# Nanobody design against a DUF3127 domain-containing protein

An exposed phenylalanine sits on a strand of this DUF3127 domain-containing protein, near a tryptophan, several charged side chains and a loop rich in serine and threonine. The starting binder, a 124-residue nanobody, reaches this site with all three of its binding loops (CDR1, CDR2 and CDR3). All structures and binding outcomes here are computed, not measured.

Target sequence: MDNEIKIKGTVAVLCPLRQGRSKSTGALWQSQVFVLDTGGRFPCKVPIKLFGEAVEKFPLRLGQEVTAYIDLDGREYNGVWYSEIKAWKIEYSTGAAQA

Starting nanobody: EVQLVESGGGLVRAGGSLRLSCAASLRGFHKNDLAVGWFRQDPGKEREFVAAILLYNGKTSYPDSVKGRFTISKDNARNAVYLQMNNLKPEDTAVYYCAVVKLYDNGLDDEFYWGQGTQVTVSS

Predicted complex (target, then binder):
Amino acid sequence: MDNEIKIKGTVAVLCPLRQGRSKSTGALWQSQVFVLDTGGRFPCKVPIKLFGEAVEKFPLRLGQEVTAYIDLDGREYNGVWYSEIKAWKIEYSTGAAQA
Amino acid sequence: EVQLVESGGGLVRAGGSLRLSCAASLRGFHKNDLAVGWFRQDPGKEREFVAAILLYNGKTSYPDSVKGRFTISKDNARNAVYLQMNNLKPEDTAVYYCAVVKLYDNGLDDEFYWGQGTQVTVSS
């Protein structure tokens, strides 16, 4: 049984594209954070990262309603645990298409 | 969960070729932030980068010391990554390690999941 995690919301913020090169391998990476506003009675603003090809594969616009399929993960570094939310798929609302 | 199974090492004469294989099980991972790399190490020396491939787009990288002689590739159907080593020289003798490398965009060091290594020995 797969434990897919998804969050539906409206794109409230698009952060700038980030690019760099891995020191270990020379691999070129890119990322972009966007913030979903989940809405409803108790809205949350959830920062979500697109990494690598996902940045190009899943273009986003402010105000767009989407469902982000995410991985929840963390990493310890220098005694501190960091959370990370990465989207591996974006579904666009079918009734919200705007040209 | 990462499981790495390496094969293909051995003894070869200078000028010869070897192909290393790394079967990588990436259960619970999506590939957007992963590379697979080969690294090598002589006793008493630091581990040296040899080749890497980004899993999501297949782009590769190499240091100058092996460029043109070594080729990394992947086979998505077999979940395997290969290192083709041609025109081998005695200085290529080392233990070769496969690794899954998780990339970060926020200043954290890359995170490594290592194989156990396979010996490559190039004789004169």

Numbering is sequential along each chain and follows no antibody scheme. Every substitution is made in the binder, on the best design so far.

## 1. p.Leu103His

Leu103 in CDR3 rests against target Phe51. Predicted binding by the p.Leu103His variant trails that of the starting design, so leucine stays. Histidine keeps the Phe51 contact and reaches target Ser22, but binder Asp109 loses touch with target Tyr77. A polar ring probably suits the phenylalanine less well than leucine does.

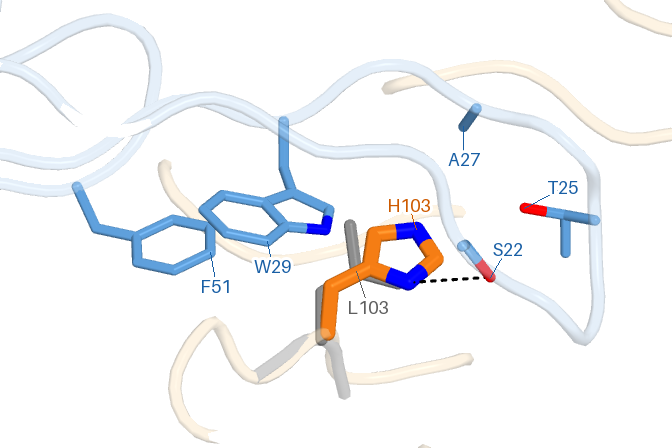
The p.Leu103His substitution near target Ser22, Trp29 and Phe51, with the old side chain gray, the new one orange and target residues blue. Here and below, any dashes link polar atoms that lie close in one sampled model; the discussion ignores those that don't recur across predictions.

## 2. p.Glu111Trp

Glu111 in CDR3 lies against target Arg75. The binder with p.Glu111Trp should bind far less avidly than the starting design, and it is dropped. No reliable pose emerges, so contacts cannot explain the result. The large indole may simply not fit.

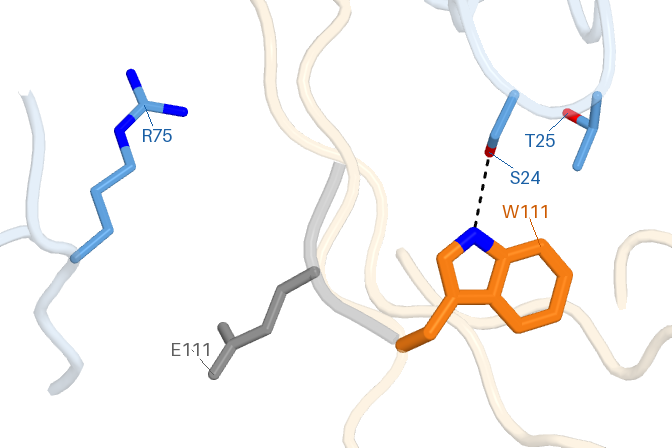
Position 111 in p.Glu111Trp, with target Ser24, Thr25 and Arg75.

## 3. p.Asn106Glu

Asn106 in CDR3 only grazes target Arg18. With p.Asn106Glu, predicted binding holds about steady, and asparagine is retained. Glutamate meets target Trp29, while binder Asp105 loses its backbone hydrogen bond to target Arg18, and binder Leu108 and Asp109 leave target Tyr77. The gain and losses may cancel.

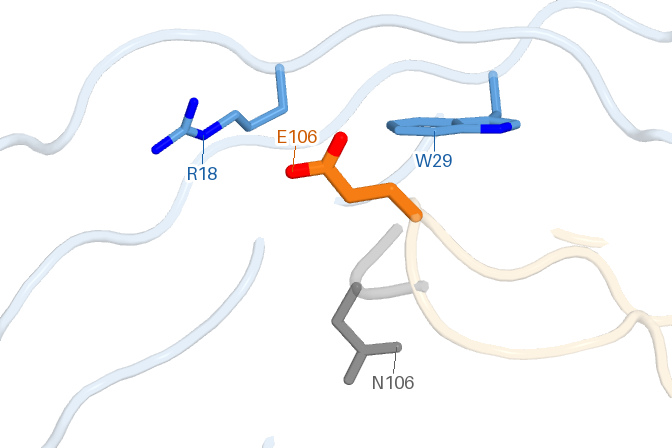
The p.Asn106Glu substitution beside target Arg18 and Trp29.

## 4. p.His30Arg

His30 in CDR1 hydrogen-bonds to target Asp71 and leans on target Trp88. Predicted binding by the p.His30Arg variant surpasses that of the starting design, making it the best design so far. Arginine forms a salt bridge with Asp71 and still touches Trp88, while binder Asn32 gains a hydrogen bond to the backbone of target Phe51. A flat, positively charged group likely suits both the acid and the aromatic ring.

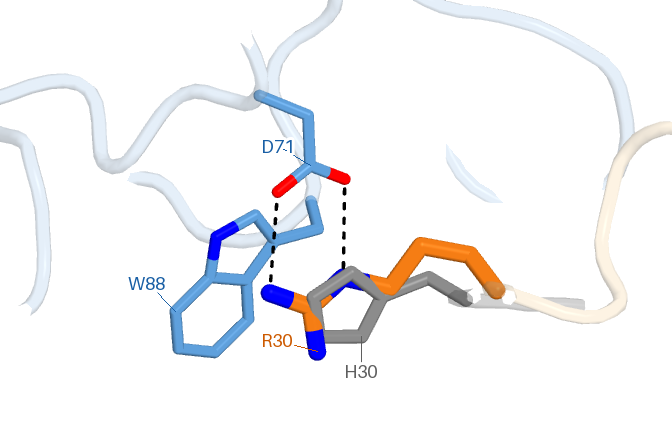
The p.His30Arg substitution with target Asp71 and Trp88.

## 5. p.Phe112Tyr

Phe112 in CDR3 sits against target Ser24. The p.Phe112Tyr binder is expected to bind less avidly than the best design so far and is set aside. Tyrosine adds a hydrogen bond to Ser24, and binder Asp105 gains a salt bridge with target Arg18. These gains do not explain the decline, though taking the hydroxyl out of water may carry a cost.

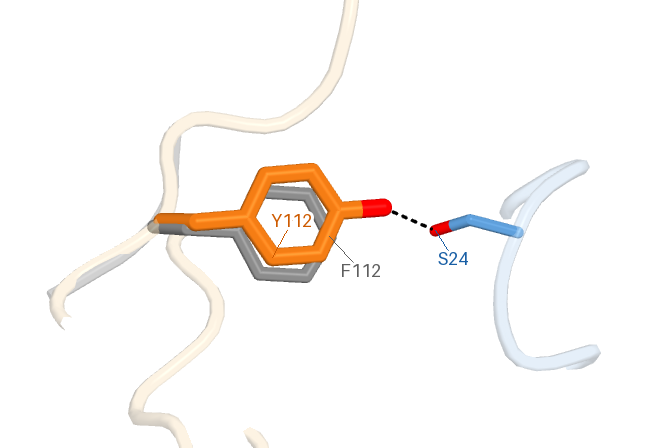
The p.Phe112Tyr substitution next to target Ser24.

## 6. p.Tyr56Trp

Tyr56 in CDR2 covers target Gly52 and Glu53, where a loop enters a helix. For p.Tyr56Trp, predicted binding improves, and the substitution is carried forward. Tryptophan keeps both contacts and extends to target Glu56. Its broader ring probably covers more of the surface left open by the glycine.

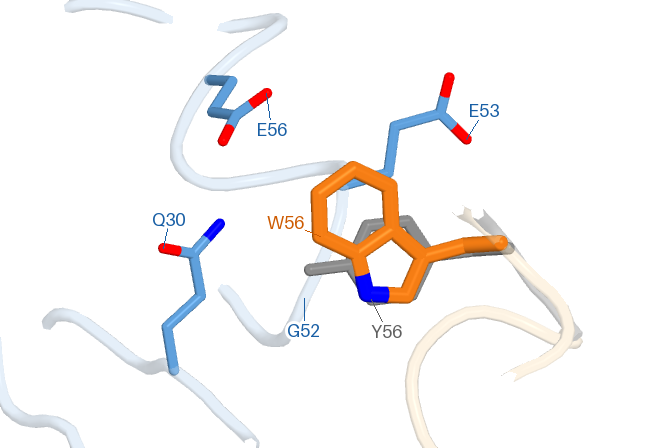
The p.Tyr56Trp substitution among target Gln30, Gly52, Glu53 and Glu56.

## 7. p.Trp56Thr

The new Trp56 spans target Gly52, Glu53 and Glu56. Modelled binding by the p.Trp56Thr variant falls behind that of the best design so far, so tryptophan remains. Threonine reaches only Glu53. Binder Leu54 and Asn57 pick up contacts with target Ala27 and Glu53, respectively, but these apparently cannot replace a broad ring.

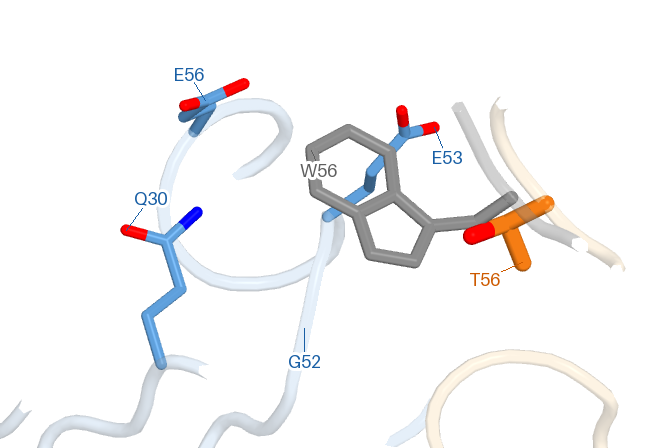
Position 56 in p.Trp56Thr, with target Gln30, Gly52, Glu53 and Glu56.

## 8. p.Ser61Asn and p.Glu111Tyr

Ser61 in CDR2 hydrogen-bonds to the backbone of target Thr25, and Glu111 in CDR3 touches target Arg75. The binder with both substitutions should bind more avidly than the best design so far, and both are kept. Asn61 gives up the hydrogen bond and settles against target Gly26, while Tyr111 stays on Arg75. Tyrosine may offer the arginine an aromatic face with less bulk than tryptophan, but neither substitution can be credited separately.

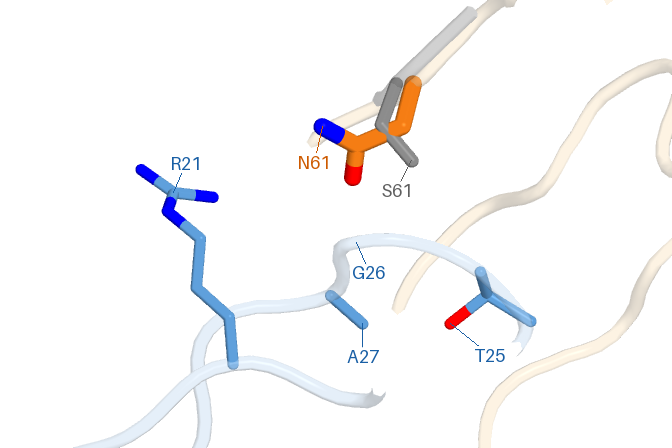
The p.Ser61Asn substitution beside target Arg21, Thr25, Gly26 and Ala27.

## 9. p.Leu103Ile

Leu103 in CDR3 still contacts target Phe51. With p.Leu103Ile, predicted binding deteriorates, and leucine stays. Isoleucine touches target Ser22 and Trp29 as well as Phe51, but binder Tyr104 loses target Glu84. Since both this hydrophobic residue and histidine fare worse, leucine's shape probably matters beyond its greasiness.

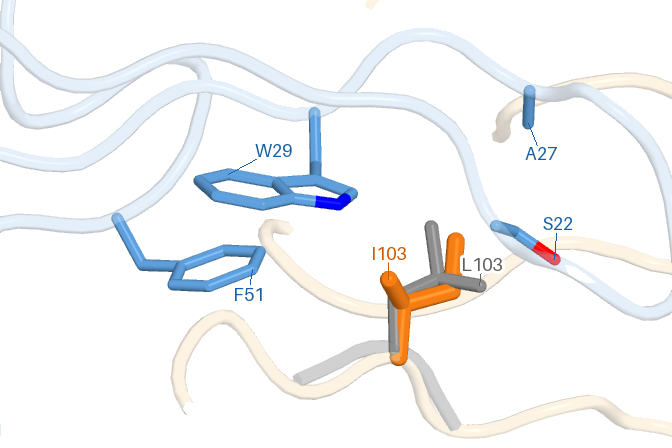
The p.Leu103Ile substitution amid target Ser22, Ala27, Trp29 and Phe51.

## 10. p.Asp33Asn and p.Asp109Gln

Asp33 in CDR1 touches target Phe51 and forms a salt bridge with target Lys86. Asp109 in CDR3 lies on target Tyr77, hydrogen-bonds to it, and makes a backbone hydrogen bond to target Arg75. Predicted binding by this variant lags far behind that of the best design so far, and neither substitution is kept.

The amides preserve the packing and the backbone bond, but the Lys86 salt bridge and Tyr77 hydrogen bond disappear. Binder Asp105 also loses a salt bridge with target Arg18. Removing negative charge near basic residues is a plausible cause, although each substitution's share is unknown.

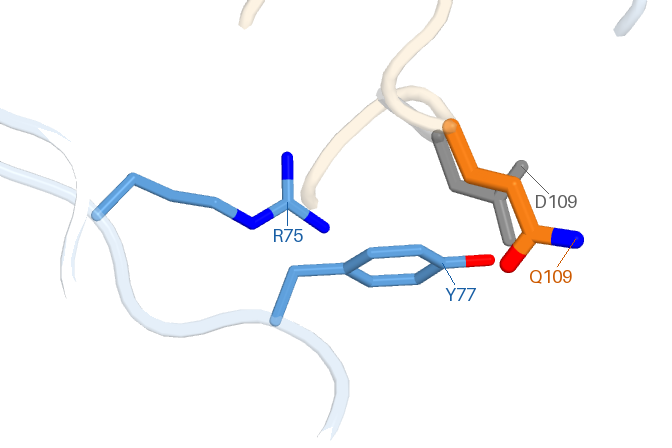
The p.Asp109Gln substitution with target Arg75 and Tyr77.

## 11. p.Asn32Trp and p.Leu108Val

Asn32 in CDR1 touches target Phe51 and hydrogen-bonds to its backbone, while Leu108 in CDR3 nestles against target Tyr77 and Tyr82. The binder carrying both substitutions is expected to bind far less avidly than the best design so far and is discarded.

Trp32 moves to target Glu53 and Val108 to target Lys23. New hydrogen bonds form with the target's Lys23 and Thr25 backbone, but binder Asp109 loses its bonds to target Arg75 and Tyr77. CDR3 seems to shift away from the tyrosines, and either substitution could be responsible.

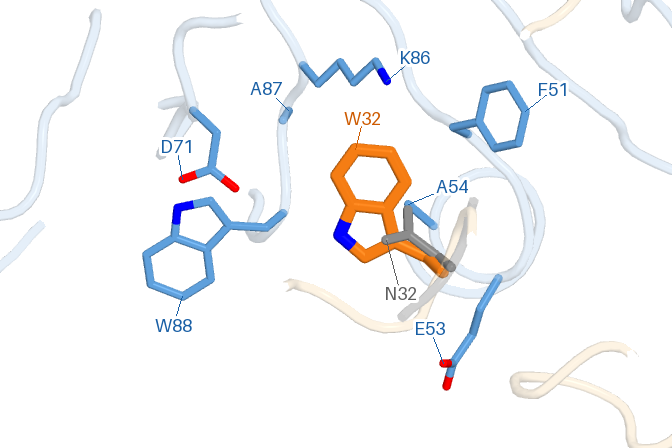
The p.Asn32Trp substitution near target Phe51, Glu53, Lys86 and Trp88.

## 12. p.Leu108Asn

Leu108, which contacts target Tyr77 and Tyr82, now changes alone. For p.Leu108Asn, predicted binding deteriorates sharply, so leucine is retained. Asparagine leaves the tyrosines and hydrogen-bonds to target Lys23. Binder Asp109 loses its hydrogen bonds to target Arg75 and Tyr77, and binder Asp110 loses its bond to target Ser24. A hydrophobic side chain on the tyrosines probably holds this stretch of CDR3 in place.

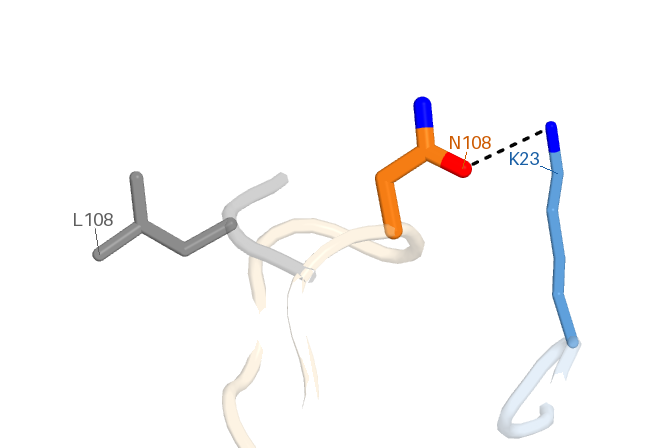
The p.Leu108Asn substitution near target Lys23, with the old binder superimposed on the new pose.

## 13. p.Asp110Ser

Asp110 in CDR3 hydrogen-bonds to target Ser22 and Ser24. Computed binding by the p.Asp110Ser variant falls far short of that of the best design so far, and aspartate stays. Serine hardly reaches Ser22. Binder Leu108 loses target Tyr82, and binder Asp109 loses its hydrogen bonds, though binder Asn61 gains one to the backbone of target Thr25. The carboxylate likely ties the target's serines to CDR3 and steadies its own neighbors.

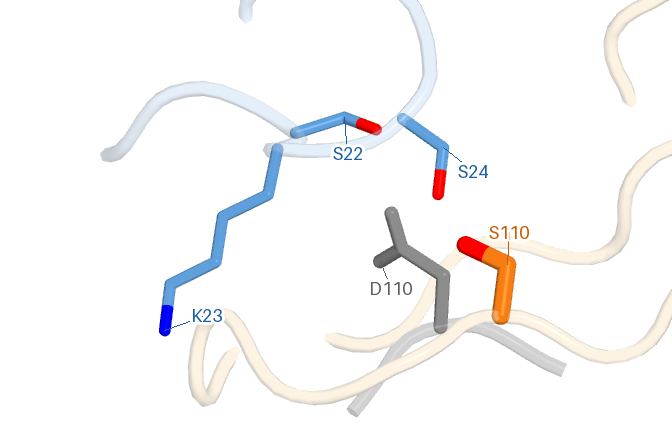
The p.Asp110Ser substitution beside target Ser22, Lys23 and Ser24.

## 14. p.Asp105Lys and p.Asp110His

Asp105 in CDR3 forms salt bridges with target Arg18 and Lys49, hydrogen-bonds to target Ser31, and lies against target Trp29 and Phe51. Asp110 bonds to target Ser22 and Ser24. The binder with both substitutions should bind far less avidly than the best design so far and is not kept. It yields no dependable pose. Lysine would plausibly be repelled by the basic residues, but losing Asp110 is already costly alone, so the effect of p.Asp105Lys is unresolved.

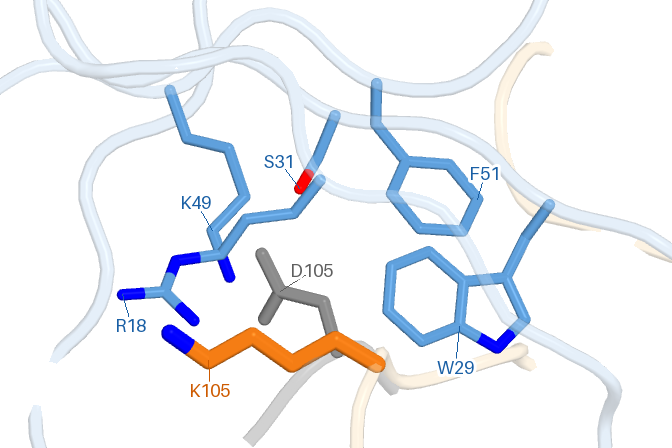
Position 105 in p.Asp105Lys, with target Arg18, Trp29, Ser31, Lys49 and Phe51.

## 15. p.Leu108Phe

Leu108 in CDR3 remains against target Tyr77 and Tyr82. With p.Leu108Phe, predicted binding is essentially unchanged, and the design keeps leucine. Phenylalanine touches both tyrosines and adds target Arg75. Binder Asp109 now bonds to Tyr77 through a backbone hydrogen bond, while binder Tyr104 loses target Glu84. Another sizeable hydrophobic side chain can apparently fill the same role.

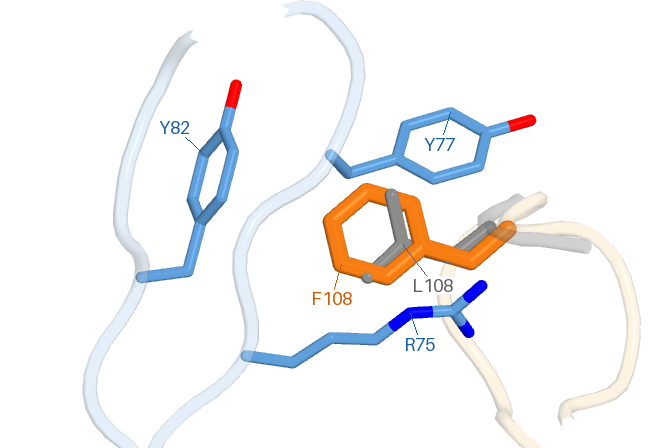
The p.Leu108Phe substitution with target Arg75, Tyr77 and Tyr82.

## 16. p.Leu108Lys

The same Leu108, lying on target Tyr77 and Tyr82, is replaced with lysine. Predicted binding by the p.Leu108Lys variant trails that of the best design so far by a wide margin, so leucine stays. Lysine keeps only Tyr77. Binder Asp109 loses its hydrogen bonds, and binder Tyr111 leaves target Arg75. A flexible chain with a positive tip is probably a poor match for an aromatic patch beside an arginine.

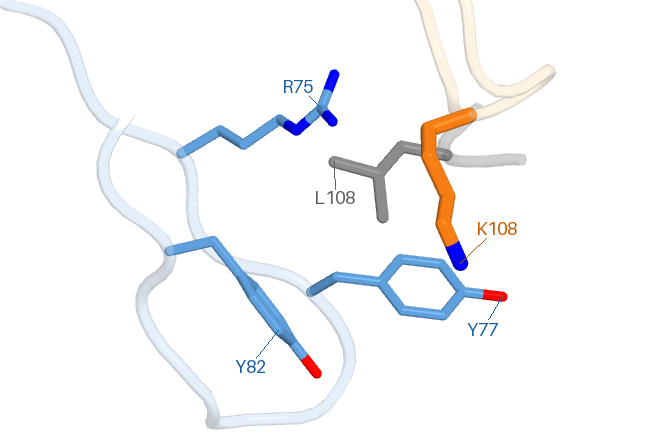
Position 108 in p.Leu108Lys, with target Arg75, Tyr77 and Tyr82.

## 17. p.Arg30Lys and p.Phe112Gln

Arg30 in CDR1 pairs with target Asp71 and rests on target Trp88, while Phe112 in CDR3 contacts target Ser24. The binder with both substitutions is expected to bind far less avidly than the best design so far and is dropped. No trustworthy pose is available to explain why. Lysine keeps the charge without arginine's flat head, and glutamine removes a ring, so either change could matter.

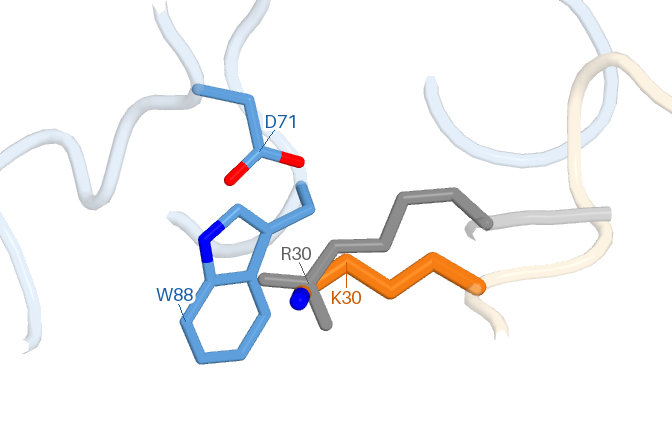
Position 30 in p.Arg30Lys, with target Asp71 and Trp88.

## The best design and what the target favors

The best design overall is variant 8, which carries p.His30Arg, p.Tyr56Trp, p.Ser61Asn and p.Glu111Tyr. It has a confidently modelled interface and is predicted to bind far better than the starting nanobody.

Final sequence: EVQLVESGGGLVRAGGSLRLSCAASLRGFRKNDLAVGWFRQDPGKEREFVAAILLWNGKTNYPDSVKGRFTISKDNARNAVYLQMNNLKPEDTAVYYCAVVKLYDNGLDDYFYWGQGTQVTVSS

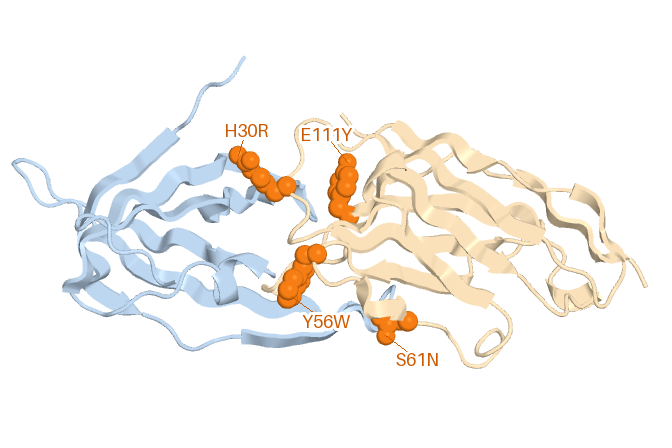
The final complex, with the target pale blue, the binder pale orange and side chains that differ from the start shown as orange spheres.

The predictions favor keeping the core of CDR3: leucine at 103 on target Phe51, leucine or phenylalanine at 108 on target Tyr77 and Tyr82, aspartate at 110 for target Ser22 and Ser24, and phenylalanine at 112. Binder Asp33, Asp105 and Asp109 also appear worth keeping for their salt bridges and hydrogen bonds, though each changes only in a paired variant.

Predicted gains come from arginine at 30, facing target Asp71 and Trp88, and tryptophan at 56, covering target Gly52, Glu53 and Glu56. Asparagine at 61 and tyrosine at 111 are supported as a pair.

The predictions disfavor polar or charged residues at 108, small ones at 56 or 110, histidine or isoleucine at 103, tryptophan at 111 and tyrosine at 112. Added contacts alone are a poor guide, and the favored designs keep CDR3 seated against both the target's tyrosines and its serine loop.